# Tuning a minibinder against a MarR family regulator

The surface this binder covers belongs to a MarR family transcriptional regulator. It is almost entirely helical, with small and bulky nonpolar side chains mixed among polar and charged ones.

Target sequence: MHPLGQPPRHEAIDRKPSNTKPIGYWLNRTDKALTRYMNAMLAEFGLTRTAWQVLNVVKEAPQAADAEVLATLTANATVATLTAAIETVIADGWAGRPEPGRLTLTEHGRTRLANVAERIHAFRELSTAGITHDEYRTAVTVLERMTHNLENEAGL

The 68-residue starting minibinder: EKIRLSPDELRAFRNLSRKNPEFFREVFGVDPSDPAALSAEALRLTPDQLELFRRQRRVMEWILGDFR

Predicted structure:
Amino acid sequence: MHPLGQPPRHEAIDRKPSNTKPIGYWLNRTDKALTRYMNAMLAEFGLTRTAWQVLNVVKEAPQAADAEVLATLTANATVATLTAAIETVIADGWAGRPEPGRLTLTEHGRTRLANVAERIHAFRELSTAGITHDEYRTAVTVLERMTHNLENEAGL
Amino acid sequence: EKIRLSPDELRAFRNLSRKNPEFFREVFGVDPSDPAALSAEALRLTPDQLELFRRQRRVMEWILGDFR
Repeated sequence: MHPLGQPPRHEAIDRKPSNTKPIGYWLNRTDKALTRYMNAMLAEFGLTRTAWQVLNVVKEAPQAADAEVLATLTANATVATLTAAIETVIADGWAGRPEPGRLTLTEHGRTRLANVAERIHAFRELSTAGITHDEYRTAVTVLERMTHNLENEAGL
Repeated sequence: EKIRLSPDELRAFRNLSRKNPEFFREVFGVDPSDPAALSAEALRLTPDQLELFRRQRRVMEWILGDFR
């Protein structure tokens, strides 16, 4: 049996990545898996994702005005959701008001937020189990470069 | 008095301004829907505005990315 000089159809299929799914399929699935796991872990501390984000903004901007917190996070949640999250973190003792309209972490809140950070670190170790540092760095670099290419094409 | 952004910071400014156009219009006096206002030639920030922008960028890029 002799080929008639045409490449086998099998060769055309073999040029696809070993995983036949495109990168966007995995980006979406990984993001959803990370989000689901993180939300479950935050719930053990009585935190929604939005409340955790509020606490981190307040941590990075001591005595932040409410408007700054809202502006930083408005792409992630509605103003109503963010306002409710602010009220909740105050009521639960994570944050307080040094002045009207400003937020700061309580001493208790700073300690508890550090414990959350330790759990997030453990989660990140879990999510990268069996992945070398070089593999991880390459993946991040590739995604960063793709993001820049896409943003440049959009005129960003 | 006003400072020109580096190319990297200009790219970040454009990205963040699209996510929260009303805040950027009020705080930085820049209309994100006007490409000329976001050009490297036109966009200048006072030192106070620059400090605020860098804090917003740090939070958005580190906190949200680190969580994911």

Every structure here comes from a model, and every effect on binding is computed from those structures, not measured. Each mutant is built on and compared with the best design so far, called the parent. The first parent, the starting design, has no reliable placement on the target.

## 1. Q56->S and F67->M

Binder Q56 sits in helix 3 and F67 in the tail beyond it, neither with assignable contacts. The predicted effect is negative. The mutant cannot be placed reliably either, so no contact explains the result.

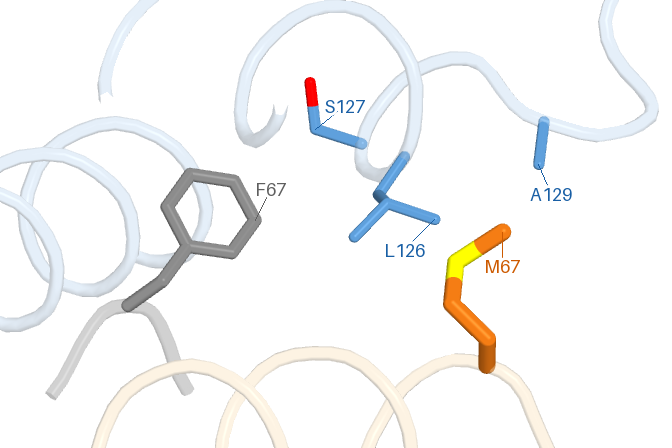
F67->M near target L126, S127 and A129, with the parent overlaid on the mutant's pose (old side chain gray, new orange, target blue). Here and below, any dashes link polar atoms that lie close in one sampled model; a bond that most other predictions lack is treated as absent in the text.

## 2. V27->Y and D66->Y

Tyrosines replace V27 in binder helix 2 and D66 in helix 3, neither of which has a known partner. The modelled interface improves, and both mutations carry forward. The binder now takes a defined position, with Y66 against target W52 and Y27 brushing target A67, E68 and A71. Added aromatic surface probably helps, though either tyrosine could be responsible.

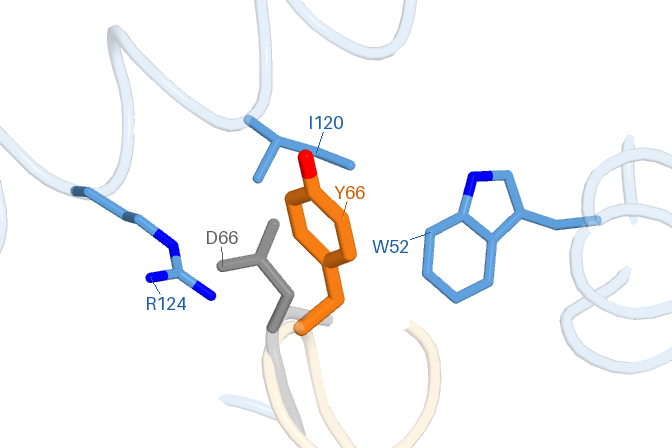
D66->Y with target W52, I120 and R124.

## 3. Q56->G and I63->K

In binder helix 3, Q56 grazes target T72 and I63 rests on target Q53. The modelled interface deteriorates sharply, and the binder's position becomes uncertain. Glycine may loosen the helix, while lysine may bring a charge where nonpolar packing fits better.

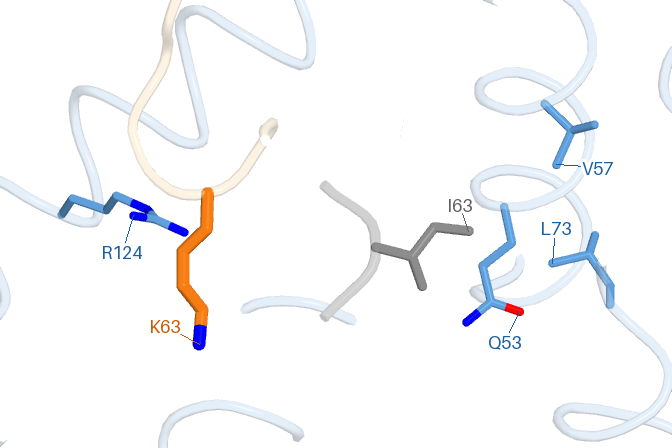
I63->K overlaid on the parent's pose, with target Q53, V57, L73 and R124.

## 4. V59->Y and R68->Y

Binder V59, in helix 3, lies against target V57 and E60, while the terminal R68 makes a backbone hydrogen bond with target R49. This pair has a negative predicted effect. No dependable arrangement remains, perhaps because tyrosine is too large for the valine's space.

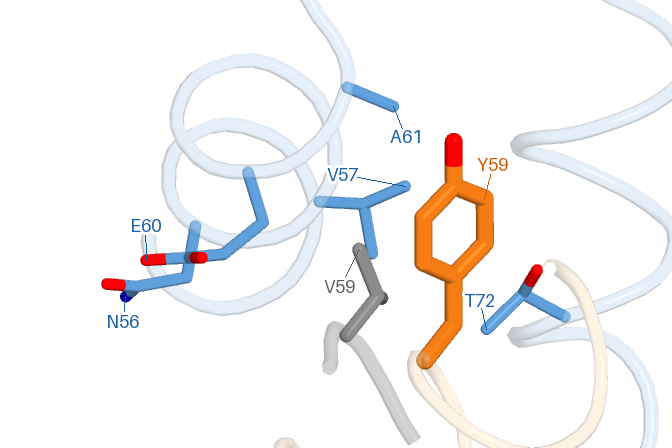
V59->Y among target N56, V57, E60, A61 and T72.

## 5. L52->Y and Y66->I

Both positions are in binder helix 3, where L52 just reaches target E68 and Y66 meets target W52. The predicted effect is strongly negative, and the binder no longer settles in a clear position. Losing the ring at 66 or adding bulk at 52 could be the cause.

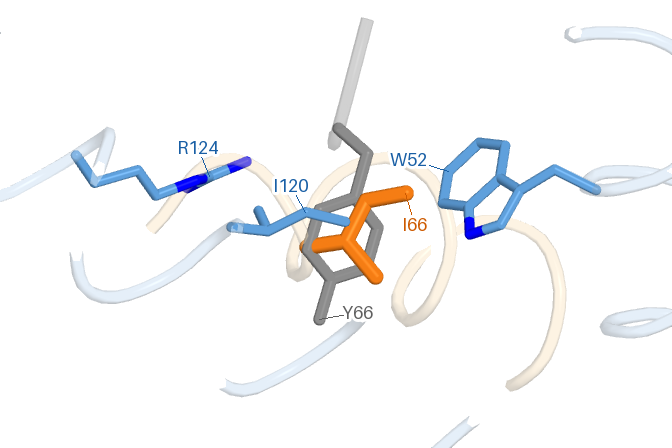
Y66->I overlaid on the parent's pose, with target W52, I120 and R124.

## 6. E22->R

E22, in binder helix 2, has no consistent target partner. With its charge reversed, the modelled interface improves greatly, making this the parent. R22 itself only skims target T74, but the binder shifts: its N20 hydrogen-bonds to the backbone of target T72, and its F23 and Y27 settle onto target T72 and A71, respectively. The benefit seems to come from this reseating more than from arginine's own contact.

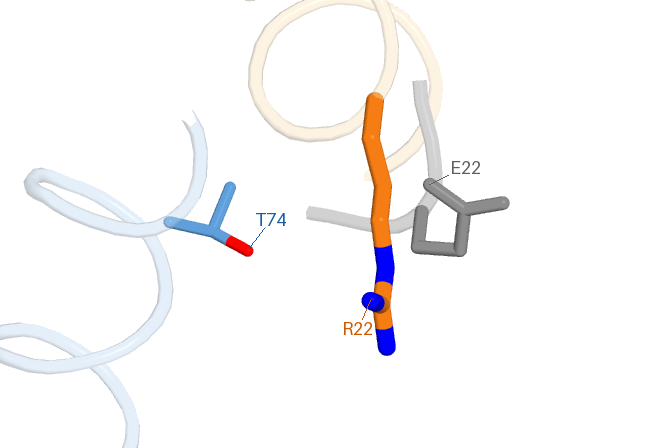
E22->R beside target T74.

## 7. V59->K and G65->D

In binder helix 3, V59 nestles among target N56, V57 and E60, and G65 lightly touches target R124 and Y136. The modelled interface deteriorates badly, leaving no trustworthy placement. Each new charge has an opposite one nearby, but the cost of burial may outweigh any attraction.

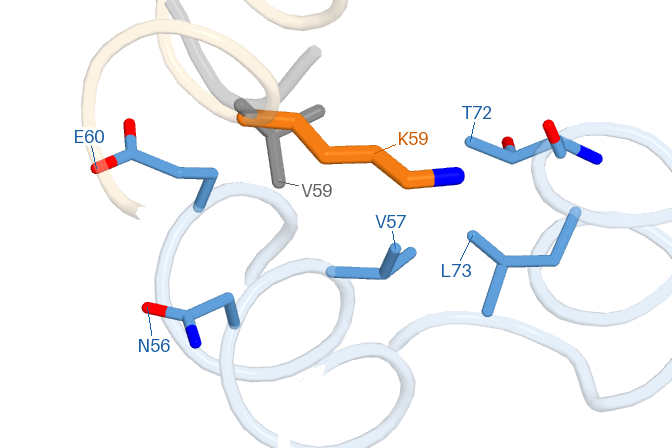
V59->K overlaid on the parent's pose, with target N56, V57, E60, T72 and L73.

## 8. N15->K and N20->G

Binder N15, in helix 1, grazes target E144. N20, in the following loop, hydrogen-bonds to the backbone of target A71 and T72. A large negative effect is predicted, and the binder cannot be placed with confidence. Glycine's lack of a hydrogen-bonding side chain is a plausible cause, though K15 may contribute.

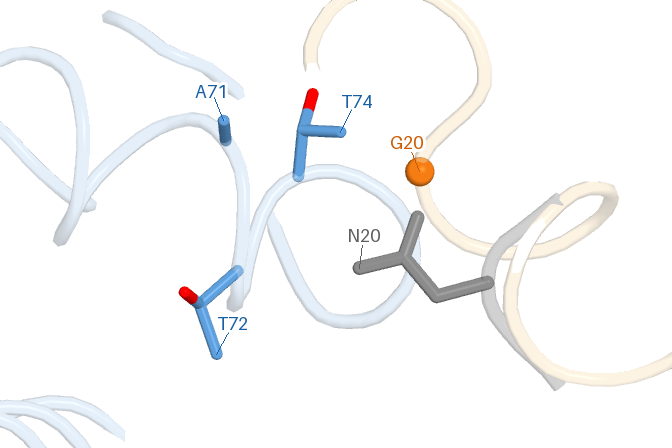
N20->G with target A71, T72 and T74.

## 9. K19->Y and F67->S

K19, ending binder helix 1, makes faint contact with target A75, while F67 leans on target Y136. The predicted effect is positive, and both mutations join the parent. Y19 covers target A75 and N76 and hydrogen-bonds to the latter, and S67 sits against target R49.

Elsewhere, binder R11 gains a salt bridge to target E144, N15 a hydrogen bond to target H148, and N20 packing against target A75. Tyrosine's ring and hydroxyl seem suited to an alanine beside an asparagine, but its share cannot be separated from serine's.

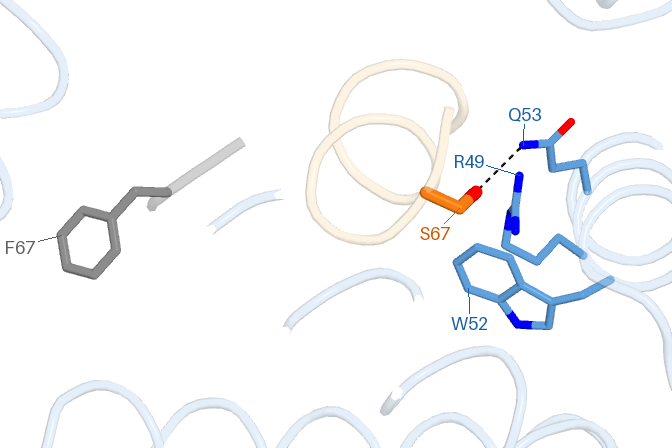
F67->S with target R49, W52 and Q53, the parent overlaid on the mutant's pose.

## 10. R58->M and I63->L

In binder helix 3, R58 forms a salt bridge with target E60, and I63 fits against target W52, Q53 and N56. The modelled interface deteriorates markedly. M58 still touches E60 but cannot pair with its charge, and L63 keeps only N56. Binder V59 loses its packing against N56, and binder W62 and N15 each lose a hydrogen bond. New contacts from binder M60 to target T72 and binder Y66 to target R124 apparently do not compensate.

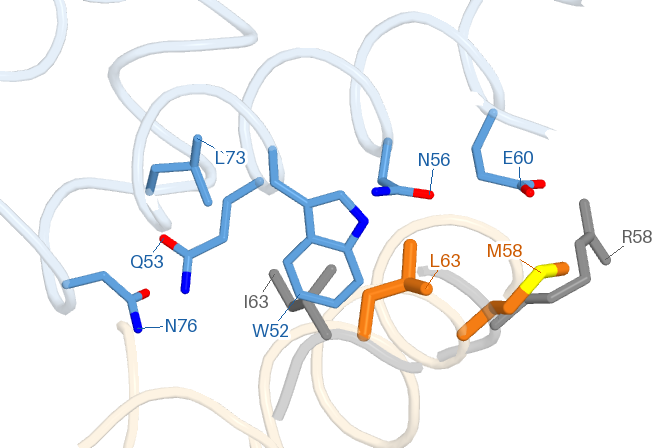
R58->M and I63->L with target W52, Q53, N56, E60, L73 and N76.

## 11. R11->Y

R11, in binder helix 1, pairs with the charge of target E144. The predicted effect is neutral, so the parent stays. Y11 packs against and hydrogen-bonds to target E144 and H148, while binder N15 loses its bonds to both. One set of contacts seems to substitute for the other.

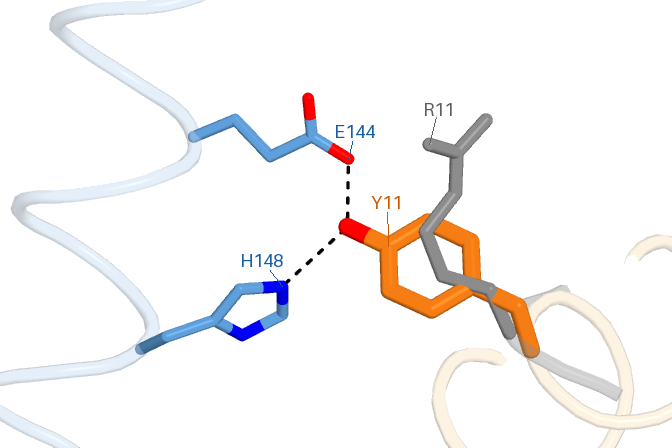
R11->Y with target E144 and H148.

## 12. R18->K and F23->V

Binder R18, in helix 1, skims target H148, E151 and N152, and F23, in helix 2, spans target A71 and T72. Here the predicted effect is heavily negative. K18 brushes only E151, and V23 reaches only A71. Binder N20 and R22 lose packing, and binder R55 loses its salt bridge to target E68. Valine may be too short to keep this region seated.

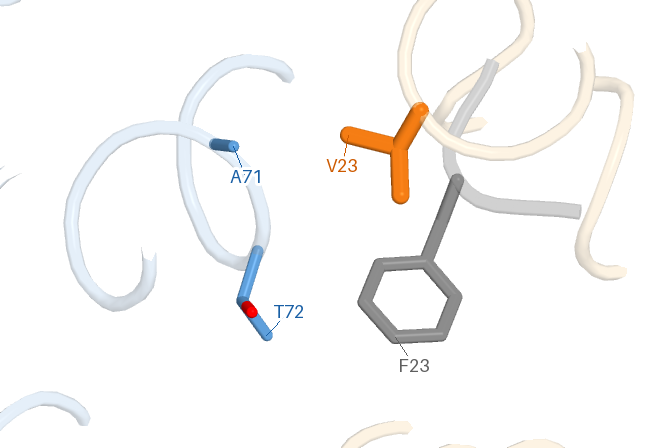
F23->V with target A71 and T72.

## 13. N20->L and R55->K

The binder's loop residue N20 bonds to the backbone of target A71 and T72 and touches A75. Its R55, in helix 3, lies along target E60 and A61 and pairs with E68. The modelled interface deteriorates severely, with no clear placement left. Leucine cannot make asparagine's side-chain hydrogen bonds, and lysine may not match arginine's reach; either could matter.

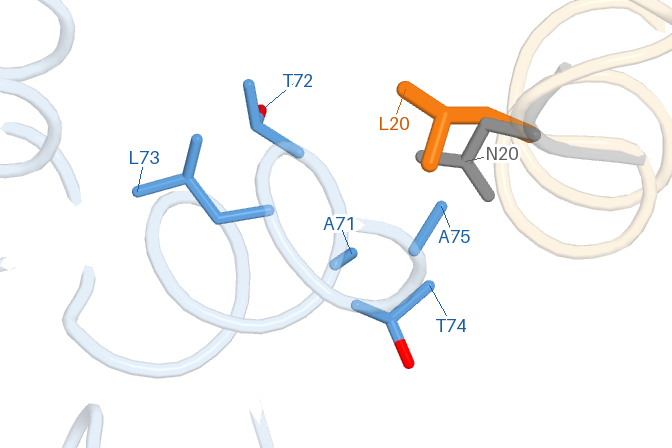
N20->L overlaid on the parent's pose, with target A71 through A75.

## 14. Y19->N and I63->L

Binder Y19 engages target A75 and N76, and I63 meets target W52, Q53 and N56. The predicted effect is negative. N19 only grazes A75, and binder N15, N20 and R22 lose contacts. Because L63 keeps isoleucine's partners this time, the missing tyrosine is the likelier cause.

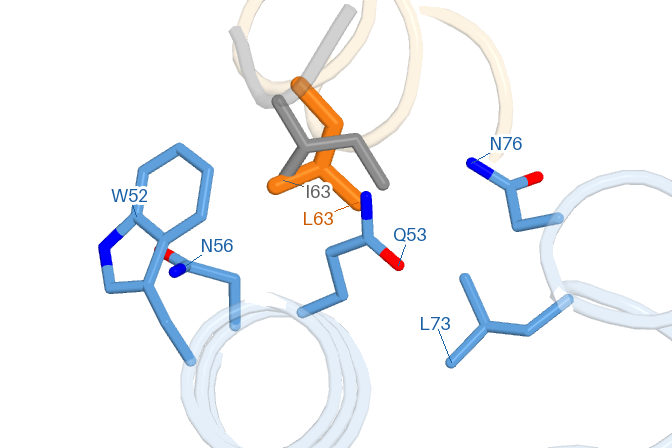
I63->L with target W52, Q53, N56, L73 and N76.

## 15. Y66->F and R68->D

Binder Y66 now lies among target M38, I120, F123 and R124, and R68 makes a backbone hydrogen bond with target Q53. The modelled interface holds about level, and the parent is kept. F66 has no consistent partner, and D68 just reaches target R124. The contacts do not explain why so little is lost.

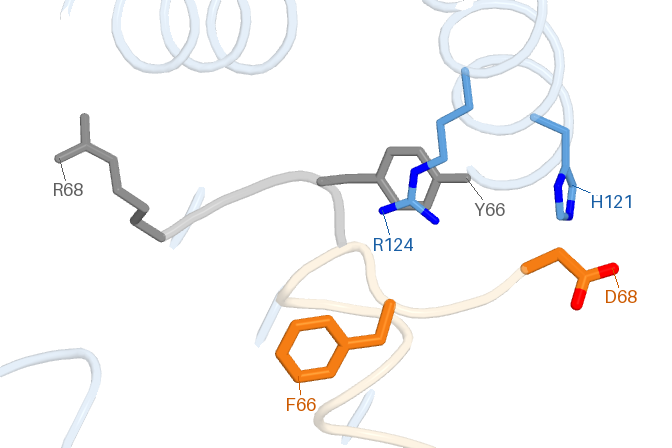
Y66->F and R68->D with target H121 and R124, the parent overlaid on the mutant's pose.

## 16. R18->Q and R68->L

Binder R18 lightly touches target H148, E151 and N152, while R68 has its backbone bond with target Q53. Essentially no change is predicted, and neither mutation is kept. Q18 makes no lasting contact, and L68 brushes target D31 and R49. Both arginines look dispensable, which points toward F23->V as the trouble in mutant 12.

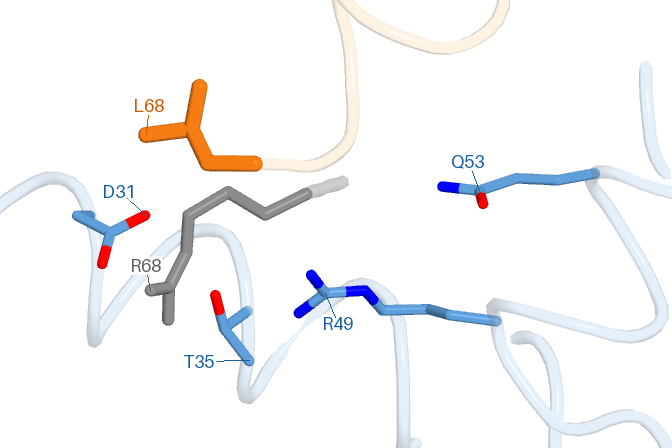
R68->L with target D31, T35, R49 and Q53.

## What this target wants

The best design is mutant 9, carrying K19->Y, E22->R, V27->Y, D66->Y and F67->S. Its interface is confidently predicted and ranks far above the start.

Final sequence: EKIRLSPDELRAFRNLSRYNPRFFREYFGVDPSDPAALSAEALRLTPDQLELFRRQRRVMEWILGYSR

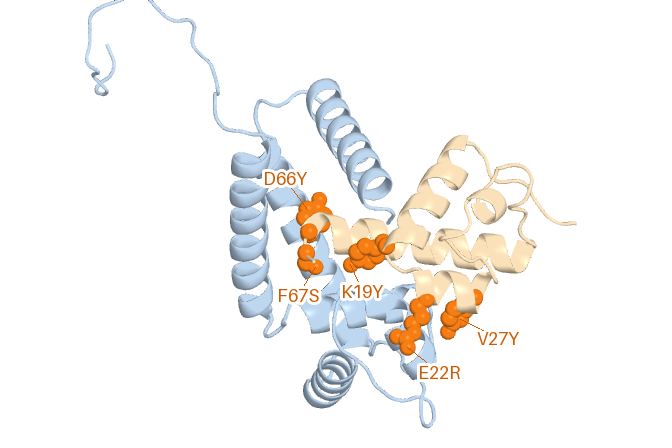
The final complex, target pale blue and binder pale orange, with side chains that differ from the start as orange spheres.

The predictions favor two main contact regions. On binder helix 3, compact nonpolar V59 and I63 and aromatic W62 cover the target helix running from W52 to E60. Binder R55 and R58 offer positive charges to target E68 and E60, and binder Y66 rests by target I120 and F123, with phenylalanine apparently acceptable too.

Against target A71 through N76, the predictions favor aromatic rings at binder positions 19, 23 and 27, an asparagine at 20 to bond with the target backbone, and arginine over glutamate at 22. Only that last gain is isolated by a single mutation; the other preferences are inferred from pairs and contacts.

Binder positions 18 and 68 look permissive, and 11 accepts arginine or tyrosine. The changes to avoid, each judged alongside a second mutation, are lysine at 59 or 63, a large ring at 59, smaller side chains at 19 or 23, and loss of the amide at 20 or the ring at 66.